# Nanobody variants against a Serratia DUF1330 domain-containing protein

Target sequence: MTAYVIFIREKTLDQSEMDIYAEKITSTLPNVPIQMLSAYSRLEVFEGETPEGVVLFSFPTLEDAKVWYYSEAYQSVVKHRHAGATYRGFVVEGVT

Starting nanobody (both chains are numbered sequentially): EVQLVESGGGLVQAGGSLRLSCVASGIKLSTTALAWYRQPPGNERDWVATIYLGATNYADSVKGRFTVSRDNAKNTLYLQMNSLEPEDTATYYCWDPFRRIWGQGTLVTVSS

Structure prediction before any mutation:
């Protein structure tokens, strides 16, 4: 039901591109049913390599998350995130 | 150039209060999560508090005594520290996790 989007920032390549992404991302959010749950907050590693940071947010449905990610608005700015850092990104459906 | 500069540290008696400031330049604080950390003498940096979009979280050891806040007009992060104990003695740092930058730190010494 609820969908959770997770972006794991592994390595910064170009912080100036990340800064451009941060400035432009807010224009992709009006009328998007996104809820920010964690943004580069404190993390503790139980297993594996330490990431630079994690972003976690939710949508009411998995389809809502996909509509946002593949939207023309987000896709026009995501190139800055890809140029700025390596990530692993995915969406998972919650139990409720 | 992006910089974080802490101030407000000093020597204070147990039970006293201090307010730390972290002034940012080159970034807008309103768009990022920010944190306070502290490093007691001879120890690792410990998380103290986080603020993001008005939401705050605190380490158990400081809950009820410390308050983190932000003044977006002054681009400044604050840490209000009340009921200070000798165990609060540390260098206090502000941290921008998005840009992965630390301030220079400000020393707080709590005497008994």
């Amino acid at each position: 039901m609820t969908a959770y989007v997770i972006f794991i920032r592994e390595k910064t390549l170009d912080q100036s591109e990340m800064d451009i992404y941060a400035e432009k991302i807010t224009s992709t959010l009006p009328n998007v049913p996104i809820q920010m749950l964690s943004a580069y907050s404190r993390l503790e590693v139980f297993e594996g390599e330490t990431p630079e940071g994690v972003v976690l947010f939710s949508f009411p449905t998995l389809e809502d998350a996909k509509v946002w990610y593949y939207s023309e608005a987000y896709q026009s700015v995501v190139k800055h995130r890809h140029a700025g850092a390596t990530y692993r990104g995915f969406v998972v459906e919650g139990v409720t | 150039e992006v910089q974080l500069v802490e101030s407000g540290g000093g020597l204070v008696q147990a039970g006293g209060s201090l307010r730390l400031s972290c002034v940012a330049s080159g970034i807008k604080l309103s768009t990022t999560a920010l944190a306070w950390y502290r490093q007691p003498p001879g120890n690792e940096r410990d998380w103290v508090a986080t603020i993001y979009l008005g939401a705050t979280n605190y380490a158990d050891s400081v809950k009820g005594r410390f308050t983190v806040s932000r003044d977006n007009a002054k681009n400044t992060l604050y840490l209000q520290m009340n009921s200070l104990e000798p165990e609060d003695t540390a260098t206090y740092y502000c941290w921008d996790p998005f840009r992965r930058i630390w301030g220079q730190g400000t020393l707080v010494t709590v005497s008994s």

Nothing here was measured: every structure and every effect on binding is a computed prediction.

## The CDR2 and CDR3 loops

The first variant changed the binder's leucine 53 to methionine. Leu53, in CDR2, had no steady contact with the target. Relative to the starting design, the variant was predicted to bind about the same. Met53 found no steady partner either, so the exchange of two similar hydrophobic side chains probably mattered little in this pose. Leucine stayed.

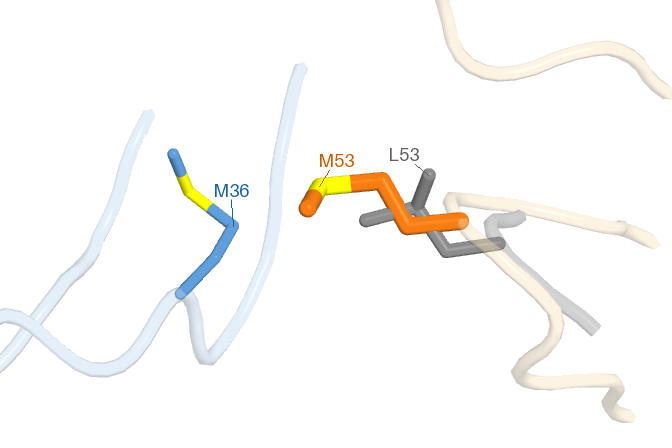
Leucine 53 to methionine near target Met36, with the old side chain in gray, the new one in orange and target residues in blue. The close-ups each come from a single predicted structure, whose polar contacts are dashed; the discussion ignores those that don't recur across predictions.

Next came arginine 99 to phenylalanine, in CDR3. Arg99 had rested against target Gln15 and formed a salt bridge with target Asp19, both in a helix. The predicted consequence was greatly weakened binding. The variant had no reliable pose from which to read contacts, but a phenyl ring cannot pair with a carboxylate, so the lost charge was a likely cause. Arginine was retained.

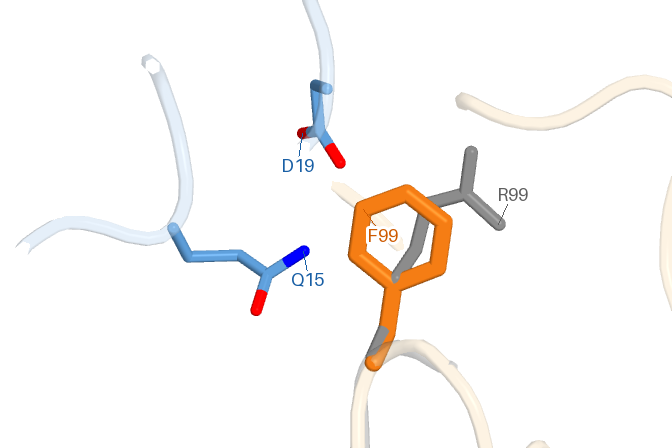
Arginine 99 to phenylalanine beside target Gln15 and Asp19, with the variant laid onto the earlier pose.

One variant combined tyrosine 52 to isoleucine with arginine 99 to histidine. The binder's Tyr52, in CDR2, had lain against target Met36 and Ala39, while Arg99 had met Gln15 and Asp19. The pair appeared to impair predicted binding and was dropped. Again the pose was uncertain. Histidine, short and mostly neutral, may have replaced arginine poorly, though the two edits could not be separated.

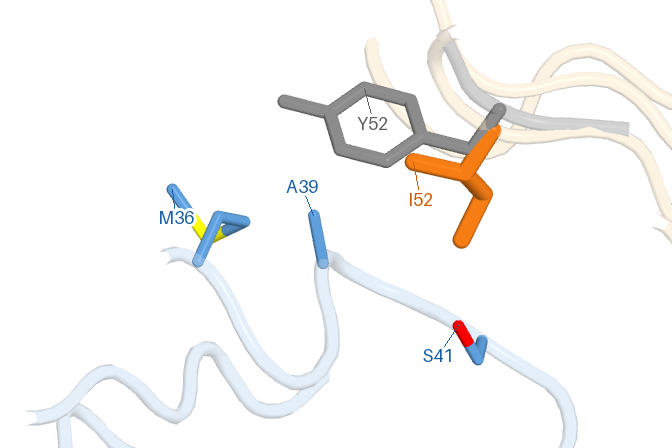
Tyrosine 52 to isoleucine near target Met36, Ala39 and Ser41, with the variant laid onto the earlier pose.

The following edit was phenylalanine 98 to valine. In CDR3, Phe98 had touched target Met18, Ala22 and Tyr40 and made a backbone hydrogen bond to target Arg9. Versus the best design so far, still the starting one, the variant was predicted to be an equally good binder. Val98 reached only Arg9 and Tyr40, but the binder's Lys28 gained a salt bridge to target Glu23, and its Ala33 and Tyr52 met Tyr40. These gains may have offset the missing ring. Phe98 stayed.

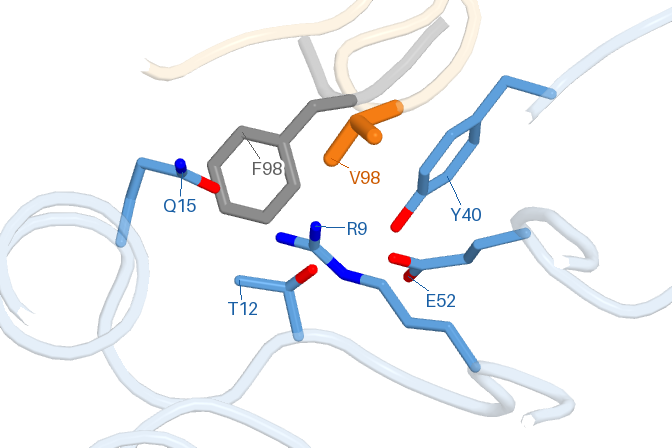
Phenylalanine 98 to valine with target Arg9, Thr12, Gln15, Tyr40 and Glu52, the old binder laid onto the new pose.

## Around target Ala39, Tyr40 and Ser41

Threonine 32 to tyrosine was tried together with tyrosine 52 to asparagine. Thr32, in CDR1, had no lasting target contact, and Tyr52 had touched target Met36 and Ala39. The pair counted as a predicted upgrade to binding and became the best design so far.

The pose shifted. Tyr32 settled against target Ala39 and Tyr40, and Asn52 hydrogen-bonded to the backbone of Ala39 and to target Ser41. The binder's Ala33 also gained a backbone-to-backbone hydrogen bond with Ala39. A small amide probably suited the polar groups on this stretch while the new ring supplied packing, but neither edit could be credited alone.

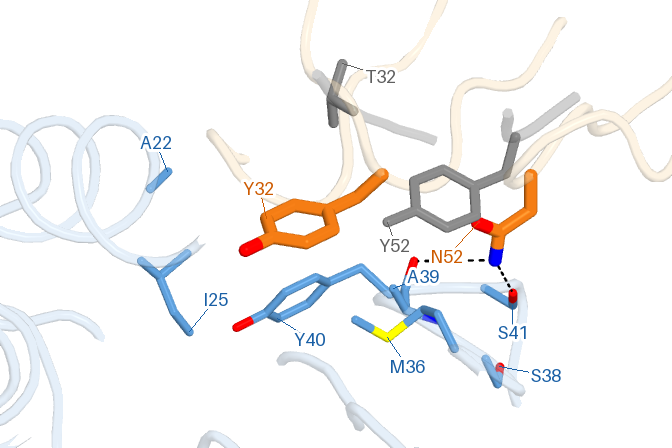
Tyrosine 52 to asparagine and threonine 32 to tyrosine, with target Met36, Ala39, Tyr40 and Ser41.

The same positions were then edited again, tyrosine 32 to threonine and asparagine 52 to phenylalanine. Tyr32 had covered target Ala39 and Tyr40, and Asn52 had bonded to Ala39 and Ser41. In the prediction, this variant behaved as a badly compromised binder and was discarded.

The pose moved, leaving Thr32 without a steady contact and Phe52 against target Met36 and Ala39, much like the starting arrangement. The Ala33 backbone bond disappeared, as did a salt bridge between the binder's Arg100 and target Glu52. This suggested that a ring at 32 with a polar residue at 52 suited the site better than the reverse.

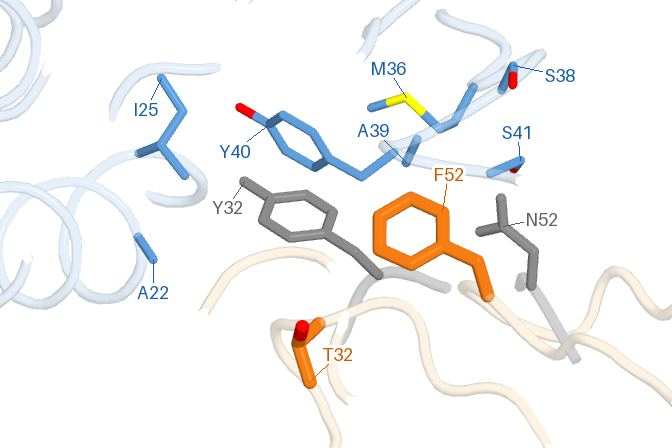
Asparagine 52 to phenylalanine and tyrosine 32 to threonine, with target Met36, Ala39, Tyr40 and Ser41.

## CDR3 and the loops beside it

The next edit was arginine 99 to tyrosine. Arg99 still lay along target Gln15 and paired with Asp19. Relative to the best design so far, the variant was predicted to bind far worse and was set aside. Tyr99 touched both residues but could form no salt bridge, and the binder's Arg100 lost its hydrogen bond to the backbone of target Glu52. As with phenylalanine, aromatic bulk seemed no substitute for positive charge.

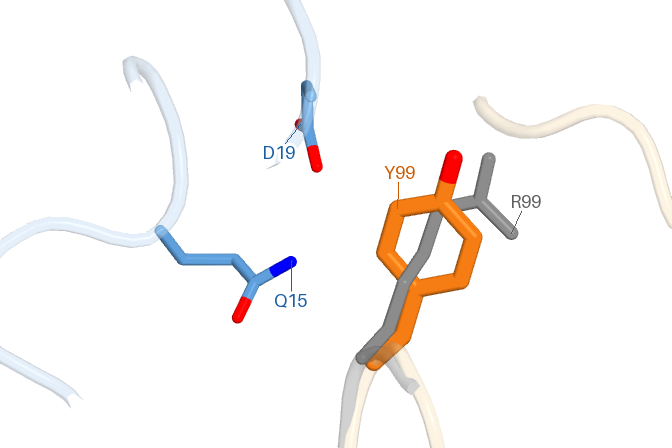
Arginine 99 to tyrosine beside target Gln15 and Asp19.

Tyrosine 32 to lysine was paired with arginine 100 to valine. Tyr32 had leaned on target Ala39 and Tyr40. Arg100, in CDR3, had held target Glu52 through packing, a salt bridge and a hydrogen bond to its backbone. The computed consequence was much weaker binding, and neither edit was kept. No dependable pose emerged. Losing the ring, losing the arginine or both could have been responsible.

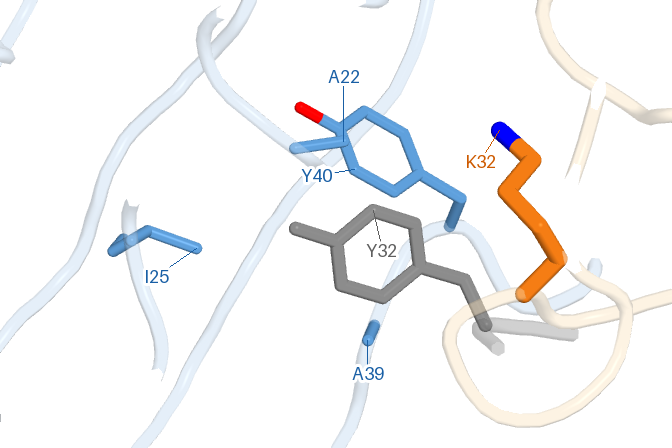
Tyrosine 32 to lysine near target Ala22, Ile25, Ala39 and Tyr40, with the variant laid onto the earlier pose.

Another variant changed phenylalanine 98 to arginine. Phe98 had sat among target Met18, Ala22 and Tyr40, with backbone hydrogen bonds to Arg9 and Gln15. The edit appeared to impair modelled binding, so Phe98 remained.

Arg98 kept Arg9, Ala22 and Tyr40 but lost Met18 and Gln15. The neighboring Arg99 let go of target Gln15 and Asp19, and the binder's Ala33 traded its bond to Ala39 for contact with Tyr40. A positive charge probably fitted poorly in a largely hydrophobic patch next to the target's own Arg9.

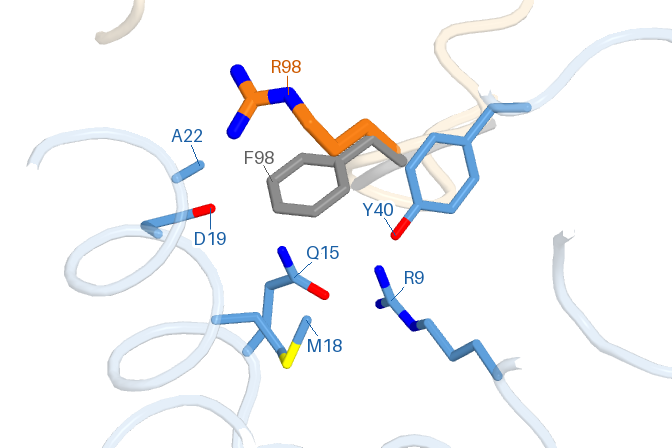
Phenylalanine 98 to arginine among target Arg9, Gln15, Met18, Asp19, Ala22 and Tyr40.

Tyrosine 32 to glycine came with arginine 100 to serine. The old residues had engaged target Ala39 and Tyr40, and target Glu52, respectively. Versus the best design so far, this was predicted to be by far the weaker binder, and it was dropped. It could not be placed on the target with confidence. Both replacements were probably too short to make the old contacts, although their shares of the loss were unknown.

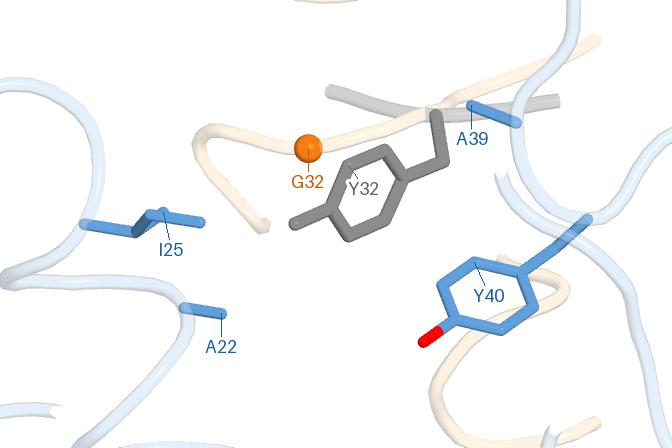
Tyrosine 32 to glycine near target Ala22, Ile25, Ala39 and Tyr40.

## Beside target Met36

Position 53 was revisited with leucine 53 to phenylalanine. In the pose adopted with Tyr32 and Asn52, Leu53 had come to touch target Met36, on a strand. The edit amounted to an expected upgrade to binding and was carried forward. Phe53 had the same single partner, so the gain may have come from a broad ring fitting better against methionine's flexible, sulfur-containing side chain. The earlier methionine edit had been made when this position lacked a partner.

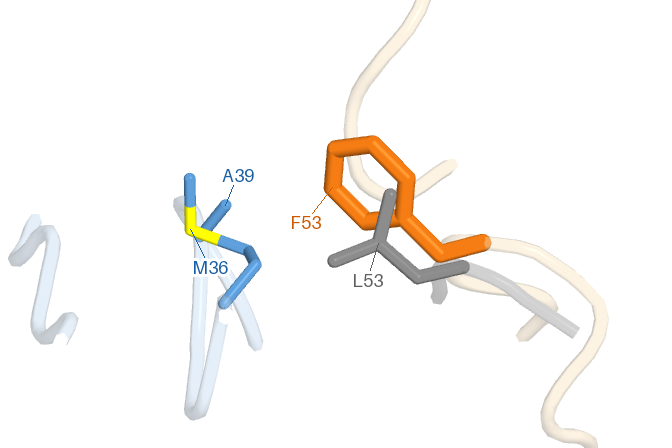
Leucine 53 to phenylalanine beside target Met36 and Ala39.

## CDR3 from position 97 to 100

In the design carrying Phe53, the next edit was phenylalanine 98 to serine. The ring had contacted target Met18, Ala22 and Tyr40, with backbone hydrogen bonds to Arg9 and Gln15. The variant was modelled as a severely compromised binder and was not kept. Ser98 retained only the Arg9 bond and contact with Tyr40. A small polar side chain presumably left the hydrophobic surface of Met18 and Ala22 uncovered.

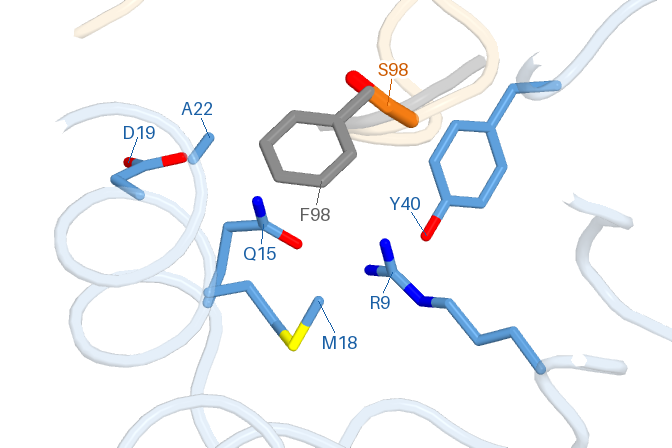
Phenylalanine 98 to serine among target Arg9, Gln15, Met18, Asp19, Ala22 and Tyr40.

Then came proline 97 to glycine. Pro97 had pressed against target Tyr40. Relative to the best design so far, the variant was predicted to bind better, and it took over that place. Gly97 only grazed target Arg9 and Tyr40, so its contacts did not explain the gain. Removing proline's rigid ring may have given CDR3 room or freedom to settle.

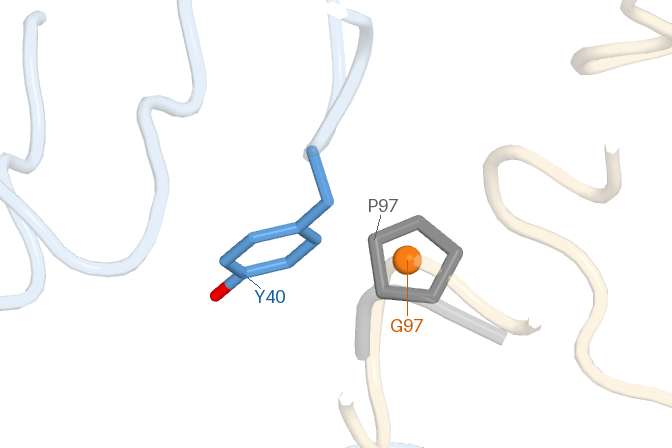
Proline 97 to glycine beside target Tyr40.

Arginine 100 to isoleucine followed. Arg100 had lain against target Glu52 and hydrogen-bonded to its backbone. The predicted consequence was sharply weakened binding, and arginine stayed. The variant gave no trustworthy pose, but isoleucine lacks both the reach and the hydrogen-bond donors of arginine. This single edit suggested that losing Arg100 could have sufficed to explain the two earlier paired variants that replaced it.

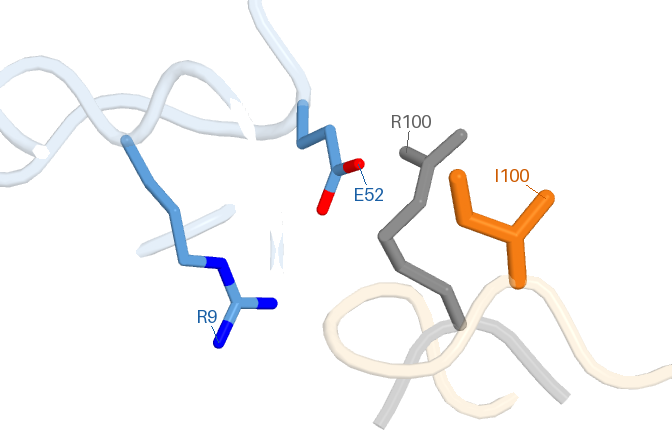
Arginine 100 to isoleucine near target Arg9 and Glu52, with the variant laid onto the earlier pose.

The next variant changed glycine 97 to leucine. Gly97 had made only glancing contact with target Arg9 and Tyr40. The edit appeared to impair predicted binding greatly, so glycine was retained. Leu97 did touch target Tyr40 and Ser41, yet the added contact brought no benefit. With glycine also preferred to proline, the likely reading was that this position needed little bulk or a flexible backbone.

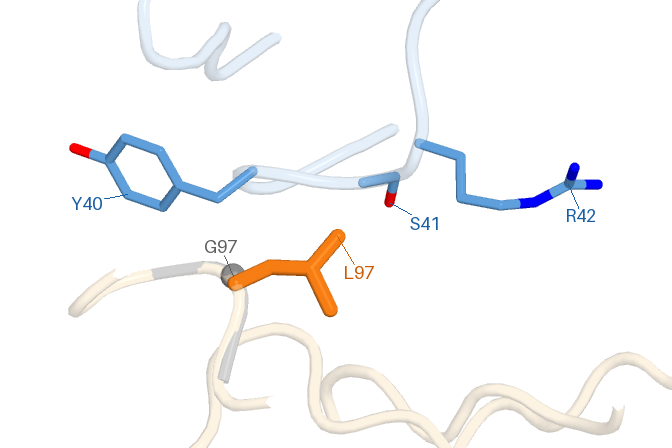
Glycine 97 to leucine beside target Tyr40, Ser41 and Arg42.

Phenylalanine 98 to isoleucine was tried next. Phe98 had spanned target Met18, Ala22 and Tyr40 and made its backbone bond to Arg9. Versus the best design so far, the variant was computed to be much the weaker binder and was dropped. Ile98 made backbone bonds to Arg9 and Gln15 but packed only against Ala22, and the binder's Tyr32 lost touch with target Tyr40. Hydrophobicity alone seemed insufficient without the ring's reach.

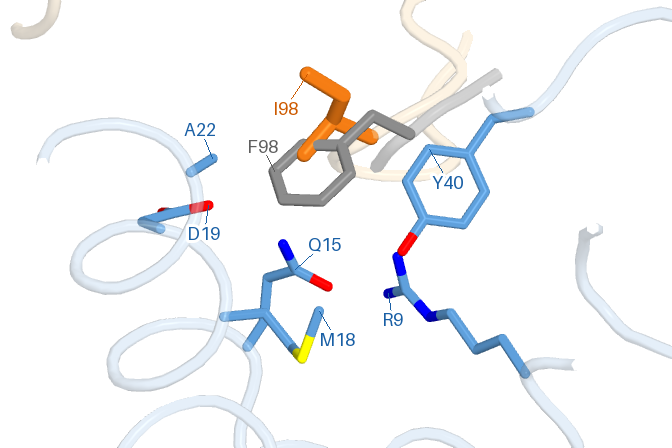
Phenylalanine 98 to isoleucine among target Arg9, Gln15, Met18, Asp19, Ala22 and Tyr40.

Phenylalanine 98 to valine was then repeated, now alongside Tyr32, Asn52, Phe53 and Gly97. Phe98 had the same contacts with target Arg9, Met18, Ala22 and Tyr40. This time the edit was a predicted downgrade to binding, and phenylalanine stayed.

Val98 kept only the backbone bond to Arg9, and the binder's Arg99 lost contact with target Gln15. The compensating contacts seen in the starting design did not appear, which may be why an edit once neutral now carried a cost. The contacts did not explain why valine fared less badly than isoleucine.

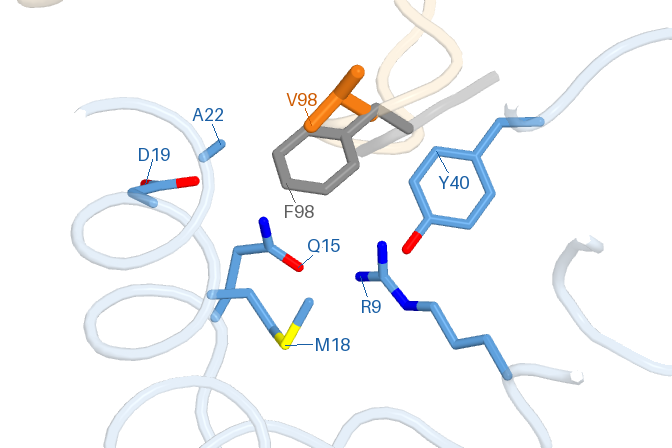
Phenylalanine 98 to valine among target Arg9, Gln15, Met18, Asp19, Ala22 and Tyr40.

## The resulting design

The best design overall carried threonine 32 to tyrosine, tyrosine 52 to asparagine, leucine 53 to phenylalanine and proline 97 to glycine. It was predicted to bind far better than the starting nanobody, with a confidently modelled interface.

Final sequence: EVQLVESGGGLVQAGGSLRLSCVASGIKLSTYALAWYRQPPGNERDWVATINFGATNYADSVKGRFTVSRDNAKNTLYLQMNSLEPEDTATYYCWDGFRRIWGQGTLVTVSS

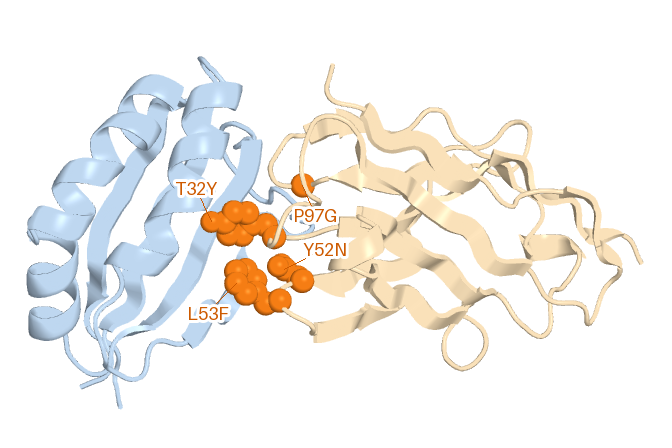
The whole final complex, with the target in pale blue, the binder in pale orange and the side chains that differ from the start as orange spheres.

## What the predictions favored for this target

In CDR3, the predictions favored a phenyl ring at binder position 98, spanning target Met18, Ala22 and Tyr40. They favored arginine at 99 for target Asp19 and Gln15, arginine at 100 for target Glu52, and glycine at 97.

Along target Ala39 to Ser41, they favored the binder's aromatic Tyr32 together with the small, hydrogen-bonding Asn52, a combination whose members were never tested singly. In that pose, phenylalanine at 53 suited target Met36. The framework's Trp47 lay against target Arg42 in both the starting and final designs but was never edited.

The changes to avoid, by these predictions, were uncharged replacements for either arginine, bulk at 97, and returning to threonine at 32 with a ring at 52. Smaller or charged residues at 98 were also disfavored once Tyr32 and Asn52 were in place.